Q: Which surface does the binder cover? The target is a RatA family toxin of a type II toxin-antitoxin system from Oceanospirillales, possibly just one domain of it.

Target: MKIERRAHVPYSPEQMYALVHDIRSYPEFLPEISDVRILDESADAIAAELEVHKGPVRETFATRNQLRPPGWMSMELVRGPFRHLHGEWHFVAGETGSEVCFQLDFEVKGFGLRMILEPVVGKMADRLVDRFAQRARQIYG

Starting minibinder: DEEEEEEEEFSEDEREFIREFRRYLRNAEDVDEFEEFLDELDSESDFTEEEKKIFRRALKYLKKLLKKKKKKQ

Predicted complex (target, then binder):
Amino acid sequence: MKIERRAHVPYSPEQMYALVHDIRSYPEFLPEISDVRILDESADAIAAELEVHKGPVRETFATRNQLRPPGWMSMELVRGPFRHLHGEWHFVAGETGSEVCFQLDFEVKGFGLRMILEPVVGKMADRLVDRFAQRARQIYG
Amino acid sequence: DEEEEEEEEFSEDEREFIREFRRYLRNAEDVDEFEEFLDELDSESDFTEEEKKIFRRALKYLKKLLKKKKKKQ
């Protein structure tokens, strides 16, 4: 499944990058993320384990993100119920803020689990840019 | 009984789906939230017609299990 979302926001690439990089805060404003644990952190990478909780669904997966602030961040699968998962964030400066783009490409392992998780993950990913835009308004005004 | 007949005829894909959902059902604290989630999945439109047919048979069975758990609470 492939998802791409774009939005213009009145915040800088640095401001939006900081929100996406702050994985520890995700449970505060992403309803489907119930817990986060940082596994490793350095100047050029961050690895985290995230718990997804939607209705009866409770699943954990881990990613390793490569960091190129302020304009780019990737997500690579470390472990979880996926055959593959790759995400990318782009933050591009404009005249009065930035354009935020999120891309996600994933495949859930097995037919049965895919029928359960693909709708959950897909809807989370579709809303993700708007959730961060809303968080930016809350944090930056 | 309809439950017995459907279980015996489930494909490997349907059995895998039922197995994963039974795992979630066993640990669920809010039966009403579980039922709402099943209704959302039933209305999901991104699947192929073939996938939806397999899915509907499994969902009918799971909804019966959910009703049994709801009565025990």

A: It covers a largely nonpolar helical stretch of the target, including F111, G112, L113, M115, I116, P119 and V120, and a neighboring turn and strand from K54 to E59. The binder meets these with its second, third and fourth helices. All structures and outcomes here are computed, with nothing measured in a lab. Each variant is compared with the parent, the best design up to that point.

Q: What do the binder substitutions F17Y and Y24G do?

A: The variant comes out behind in the prediction, with no reliable pose. In the parent's second helix, F17 rests on the target's M115 and I116, while Y24 touches its P56, V57 and I116 and hydrogen-bonds to E59. Glycine gives up that side chain and tends to loosen helices, and tyrosine brings a hydroxyl to a greasy spot. Either could be responsible.

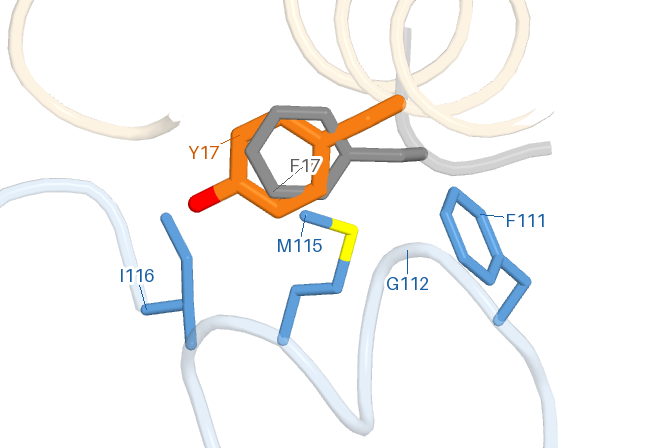
F17Y beside target residues F111, G112, M115 and I116, with the old side chain gray, the new one orange and the target's residues blue. In every panel, a dashed line is a polar contact in that particular model; the text follows the consensus of the predictions, so the two can differ.

Q: And D13E with E33D?

A: The prediction hardly moves. Binder residue 13 still lies against the target's F111, while the shorter D33 lets go of its G55. The binder's E16 and E20 also lose their contacts with target residues G112 and L113, at no evident net cost.

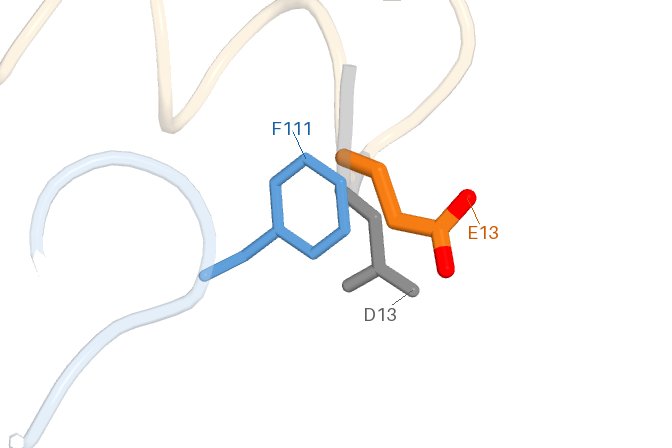
D13E next to the target's F111.

Q: How about F21Y and E40N?

A: That is a poorer predicted binder, and its placement is uncertain. The parent's F21 sits on the target's I116, where an added hydroxyl might lack room or a partner. The binder's E40 only grazes the target's K54, but asparagine removes a complementary charge and is less suited to a helix.

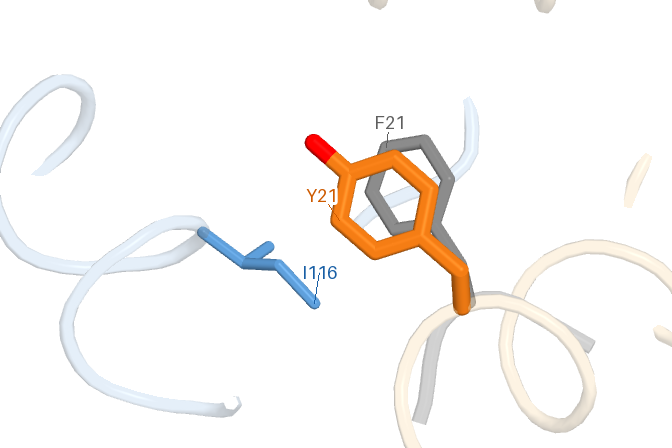
F21Y next to the target's I116.

Q: What comes of D13T, E33D, L41M and F47Y together?

A: They leave the variant level with the parent. The binder's T13 keeps the target's F111, and D33 just brushes its turn. Binder residue 41 trades the target's P119 for I116, and the loop residue Y47 also leaves P119 but stays on M115, hydrogen-bonding to its backbone. Gains and losses may cancel.

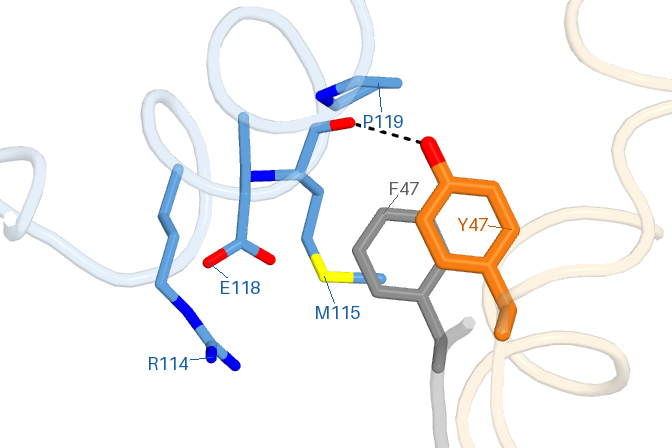
F47Y among target residues R114, M115, E118 and P119.

Q: What about F17R and E51Y?

A: This pair falls behind in the prediction and yields no dependable pose. Arginine puts a charge where the binder's F17 meets the target's nonpolar M115 and I116, a plausible penalty. Tyrosine also replaces the fourth-helix E51, which touches the target's F111 and M115 and pairs with R114, so the cause stays open.

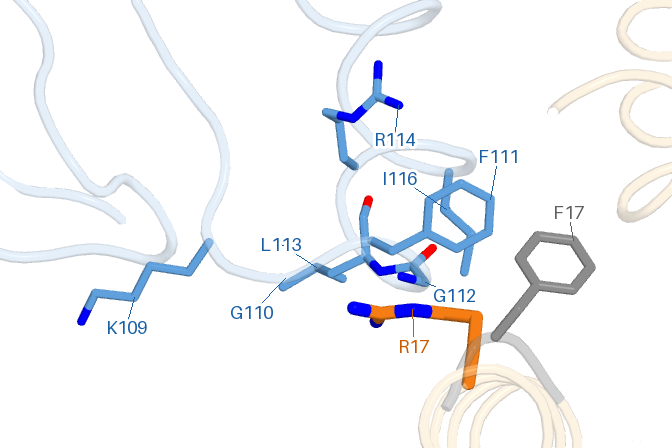
F17R, with the variant laid onto the parent's pose, near target residues F111, G112, L113, R114 and I116.

Q: How do E16L, E20R, F47L and I54T fare?

A: They make a poorer predicted binder, whose position is unresolved. In the parent, E16 hydrogen-bonds to the backbone of the target's G112, which a leucine side chain cannot do. Arginine adds length and reverses the charge beside the target's L113 and I116. The other substitutions shrink side chains covering its M115, P119 and F111.

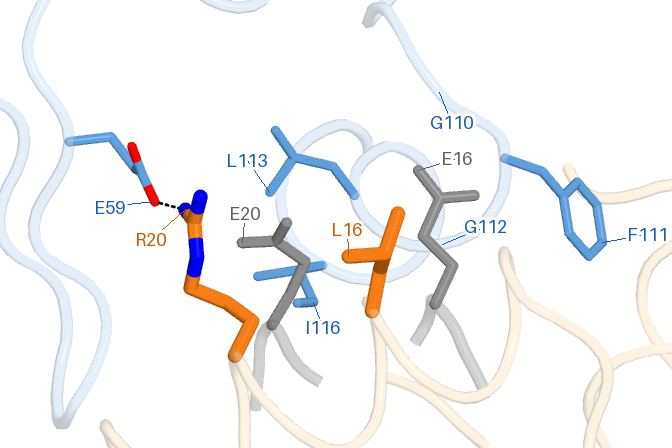
E20R and E16L near target residues E59, F111, G112, L113 and I116.

Q: What happens with F21L and K69R?

A: The variant comes out far ahead in the prediction and becomes the parent. The binder's L21 touches the target's I116, as phenylalanine did, and its Y24 now reaches the target's L113, though its E16 stops packing against G112. Binder residue 69 has no lasting target contact in either form. That points to leucine, whose smaller size may let the helix settle better, although it is not tested alone.

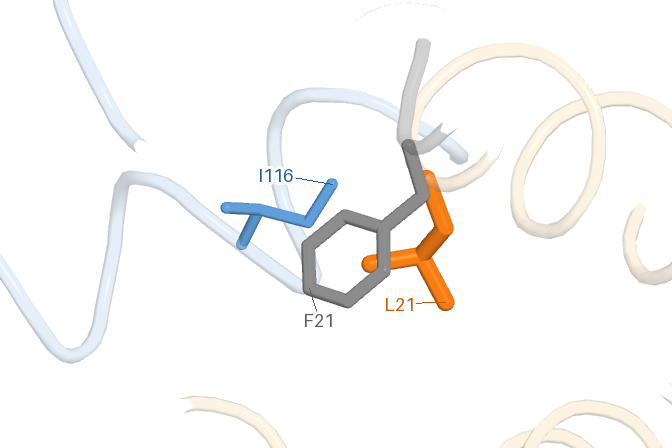
F21L against the target's I116.

Q: And E20D with Y24F?

A: Together they drop far behind in the prediction. The binder's D20 stays on the target's G112 and L113 and adds a hydrogen bond to the L113 backbone. F24 keeps the target's V57 and I116 but loses P56, L113 and the hydrogen bond to E59. The salt bridge from the binder's E40 to the target's K54 goes too. The missing hydroxyl is the likelier cause, since it ties the ring to the target's strand.

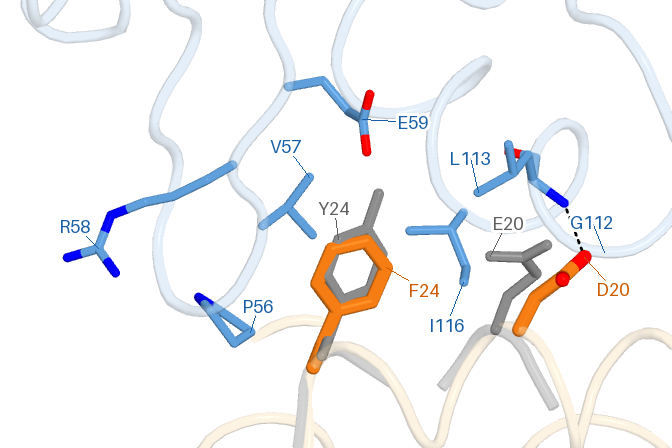
Y24F and E20D with target residues P56, V57, E59, G112, L113 and I116.

Q: What is the result of E33R and E51A?

A: A much poorer predicted binder, with no trustworthy pose. The parent's E33 lies on the target's G55, and arginine there might be repelled by the nearby K54. Alanine is probably too short to cover the target's F111 and M115 as the binder's E51 does. Their effects cannot be separated.

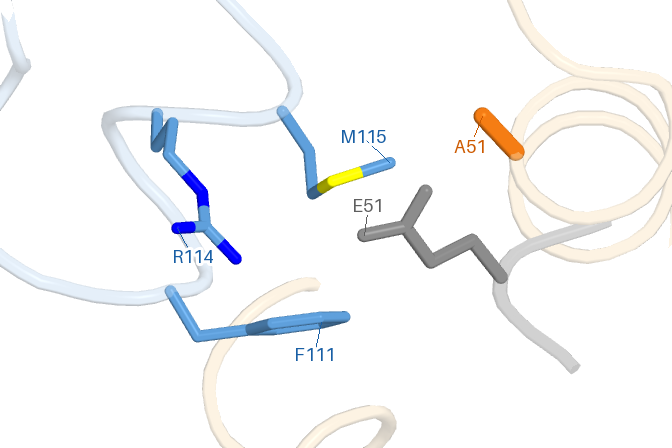
E51A near target residues F111, R114 and M115.

Q: What about E40Q and I54N?

A: The prediction puts this variant far behind, without settling on a pose. Glutamine cannot keep the salt bridge between the binder's E40 and the target's K54. Asparagine replaces the binder's I54, a nonpolar partner for the target's F111, with a polar group. Both losses could matter.

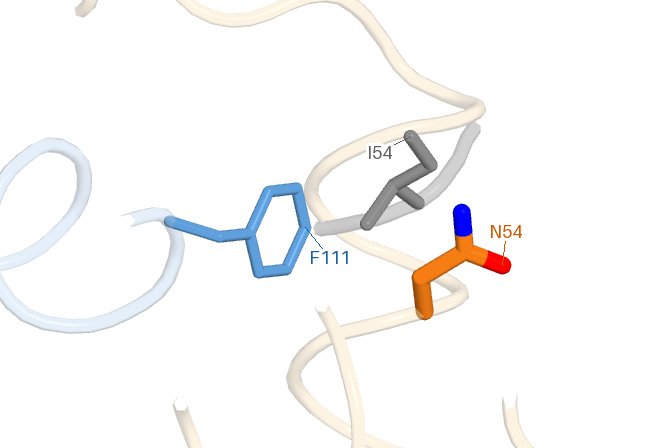
I54N beside the target's F111.

Q: How does E16Q with F34D turn out?

A: It comes out behind in the prediction. The binder's Q16 loses the hydrogen bond to the backbone of the target's F111 and only skims that region. D34 still touches the target's P56, but a carboxylate is presumably a poorer partner for proline than an aromatic ring. The binder's R23 also loses its salt bridge to the target's E59.

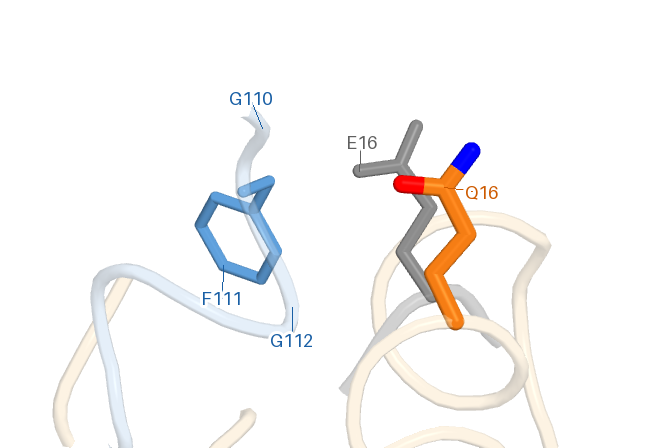
E16Q near target residues G110, F111 and G112.

Q: And E20M with A28V?

A: The variant is a far poorer predicted binder. Its M20 keeps the target's G112 but loses L113, while V28 makes fuller contact with the target's P56. The binder's E33 leaves the target's G55, and its E40 no longer pairs with K54. Methionine may suit this spot poorly because exposed backbone at the start of a helix favors hydrogen-bond acceptors.

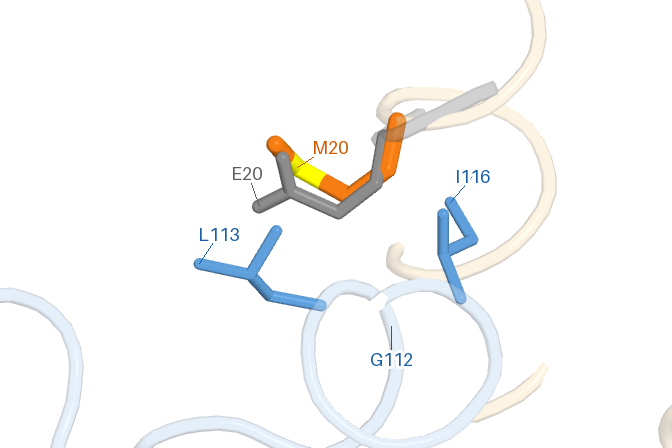
E20M with target residues G112, L113 and I116.

Q: What do F17L and E51K give?

A: A better predicted binder, which takes over as the parent. Its L17 touches the target's G112, M115 and I116, just as phenylalanine did. K51 remains on the target's M115 but gives up F111 and the salt bridge to R114, so that bridge is dispensable here. The contacts do not explain the gain, though leucine may simply fit more easily.

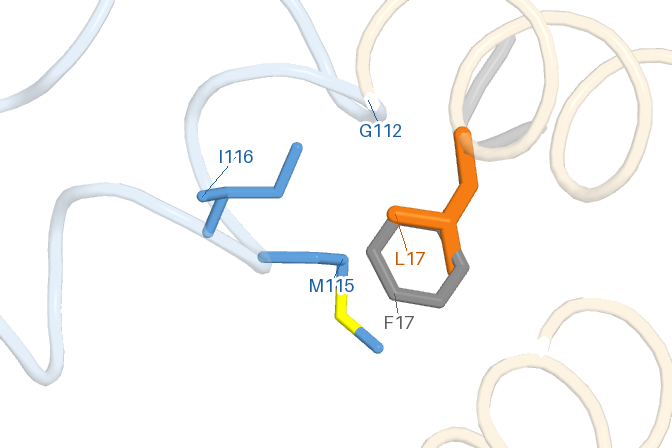
F17L against target residues G112, M115 and I116.

Q: What about E16Q, L17Q, L21V and R23H?

A: This set lands far behind in the prediction, and no pose is convincing. All lie in the binder's second helix. Q17 brings polarity to the target's M115 and I116, V21 has less reach toward I116, and H23 is unlikely to keep the salt bridge to E59. Q16 removes the charge from a side chain bonded to the target's backbone. No single substitution can be blamed.

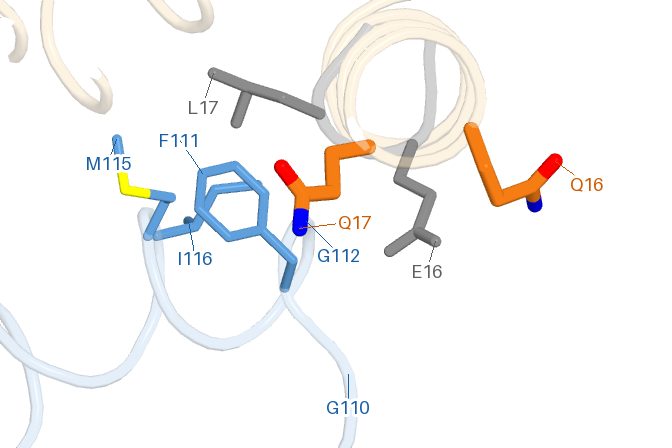
L17Q and E16Q, with the variant laid onto the parent's pose, near target residues F111, G112, M115 and I116.

Q: And D1S with D13E?

A: The predicted binding is essentially unchanged. The binder's first residue has no steady contact before or after, and its E13 touches the target's F111 more lightly than aspartate does. That contact seems to count for little.

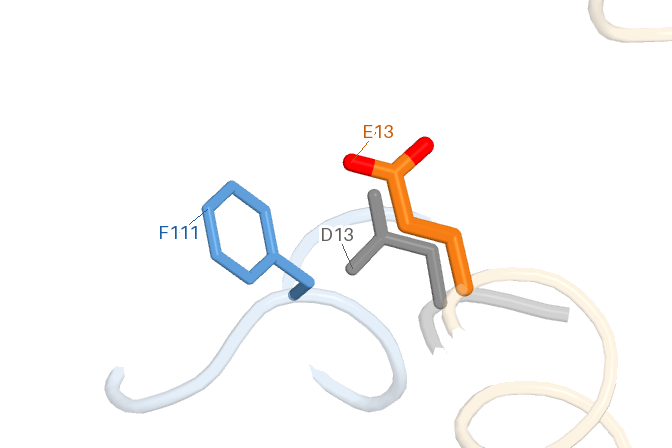
D13E beside the target's F111.

Q: How do E16S, E20D, V31L and L62M do?

A: They come out ahead in the prediction, giving a new parent. The binder's S16 lies on the target's F111 and hydrogen-bonds to the backbone of G112, while D20 gains a hydrogen bond to the backbone of L113. Short polar side chains may cap this target helix well. Binder residues 31 and 62 make no steady target contact but could affect the fold, so the credit is uncertain. Around the target's P56, the binder's L25, D30 and E33 move in as Y24 moves off. Finding D20 here strengthens the suspicion that Y24F caused the earlier drop.

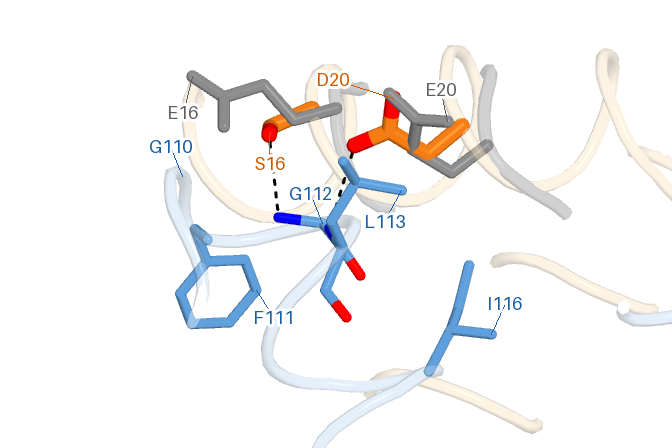
E20D and E16S with target residues F111, G112, L113 and I116.

Q: What follows from A28V and E36A?

A: The variant ties with the parent in the prediction. Its V28 reaches the target's P56, joined by Y24, N27 and F37, while its L25 and D30 withdraw. Binder residue 36 stays clear of the target. The proline seems to exchange partners without a net benefit.

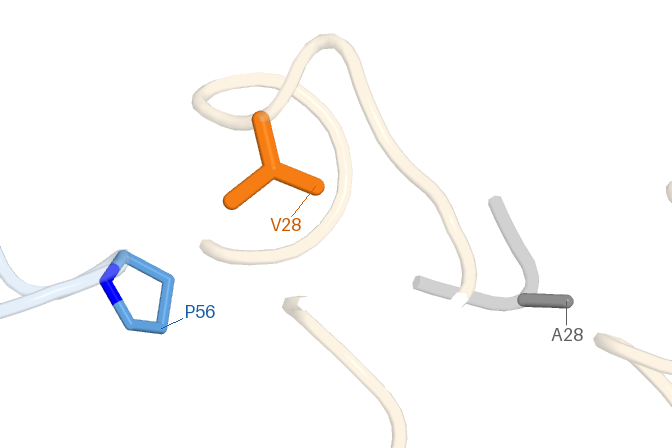
A28V at the target's P56, with the old binder laid onto the new pose.

Q: And D13K with K72A?

A: Predicted binding stays about the same. The binder's K13 rests on the target's F111 despite the reversed charge, and its residue 72 has no regular contact either way. Contacts around the target's turn reshuffle again. With aspartate, glutamate, threonine and lysine all tolerated, binder position 13 looks permissive.

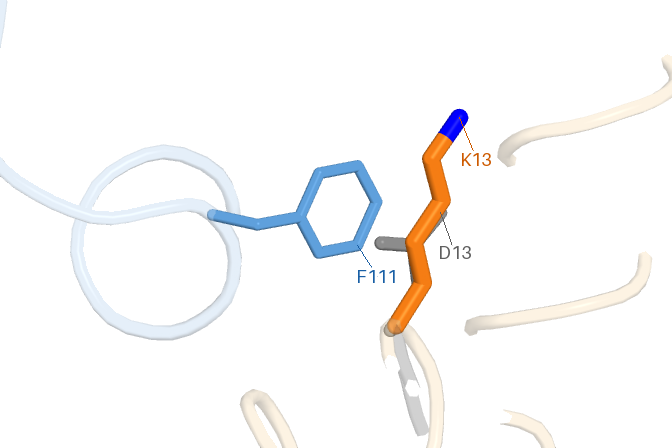
D13K next to the target's F111.

Q: Which design is best overall?

A: The one carrying F21L, K69R, F17L, E51K, E16S, E20D, V31L and L62M. It is a far better predicted binder than the start, and its interface is modelled with confidence.

Final design: DEEEEEEEEFSEDERSLIRDLRRYLRNAEDLDEFEEFLDELDSESDFTEEKKKIFRRALKYMKKLLKKRKKKQ

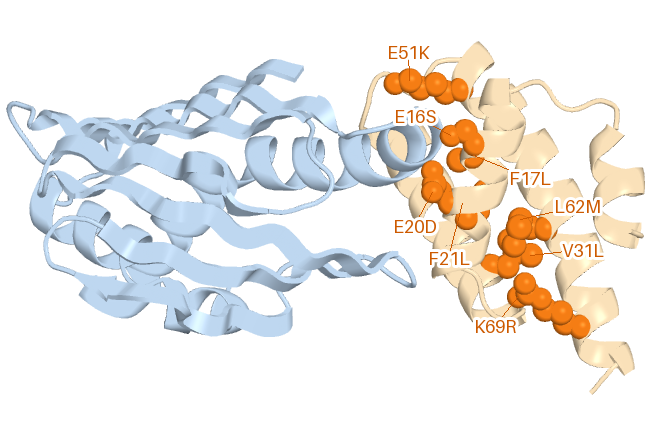
The final complex, with the target pale blue, the binder pale orange and the side chains that differ from the start as orange spheres.

Q: What does this target want from a binder?

A: The predictions favor a nonpolar center with well-placed polar groups around it, though the substitutions come in groups and each assignment is an inference. Leucines at binder positions 17 and 21 suit the target's I116. Short hydrogen-bonding side chains, the binder's S16 and D20, suit the backbone at the target's G112 and L113. Tyrosine at binder position 24 spans the target's helix and strand, its hydroxyl meeting E59.

The favored design also keeps the binder's F34 on the target's P56, F37 and L41 on P119, I54 on F111, and K51 and F55 on M115. Salt bridges join the binder's R23, E40 and E44 to the target's E59, K54 and K123, respectively.

The predictions argue against polar or charged residues at binder positions 17, 34 and 54, tyrosine or valine at 21, methionine or arginine at 20, and losing the hydroxyl at 24 or the charge at 40. Extra contacts with the target's P56 bring no clear predicted gain, and binder position 13 leaves room to vary.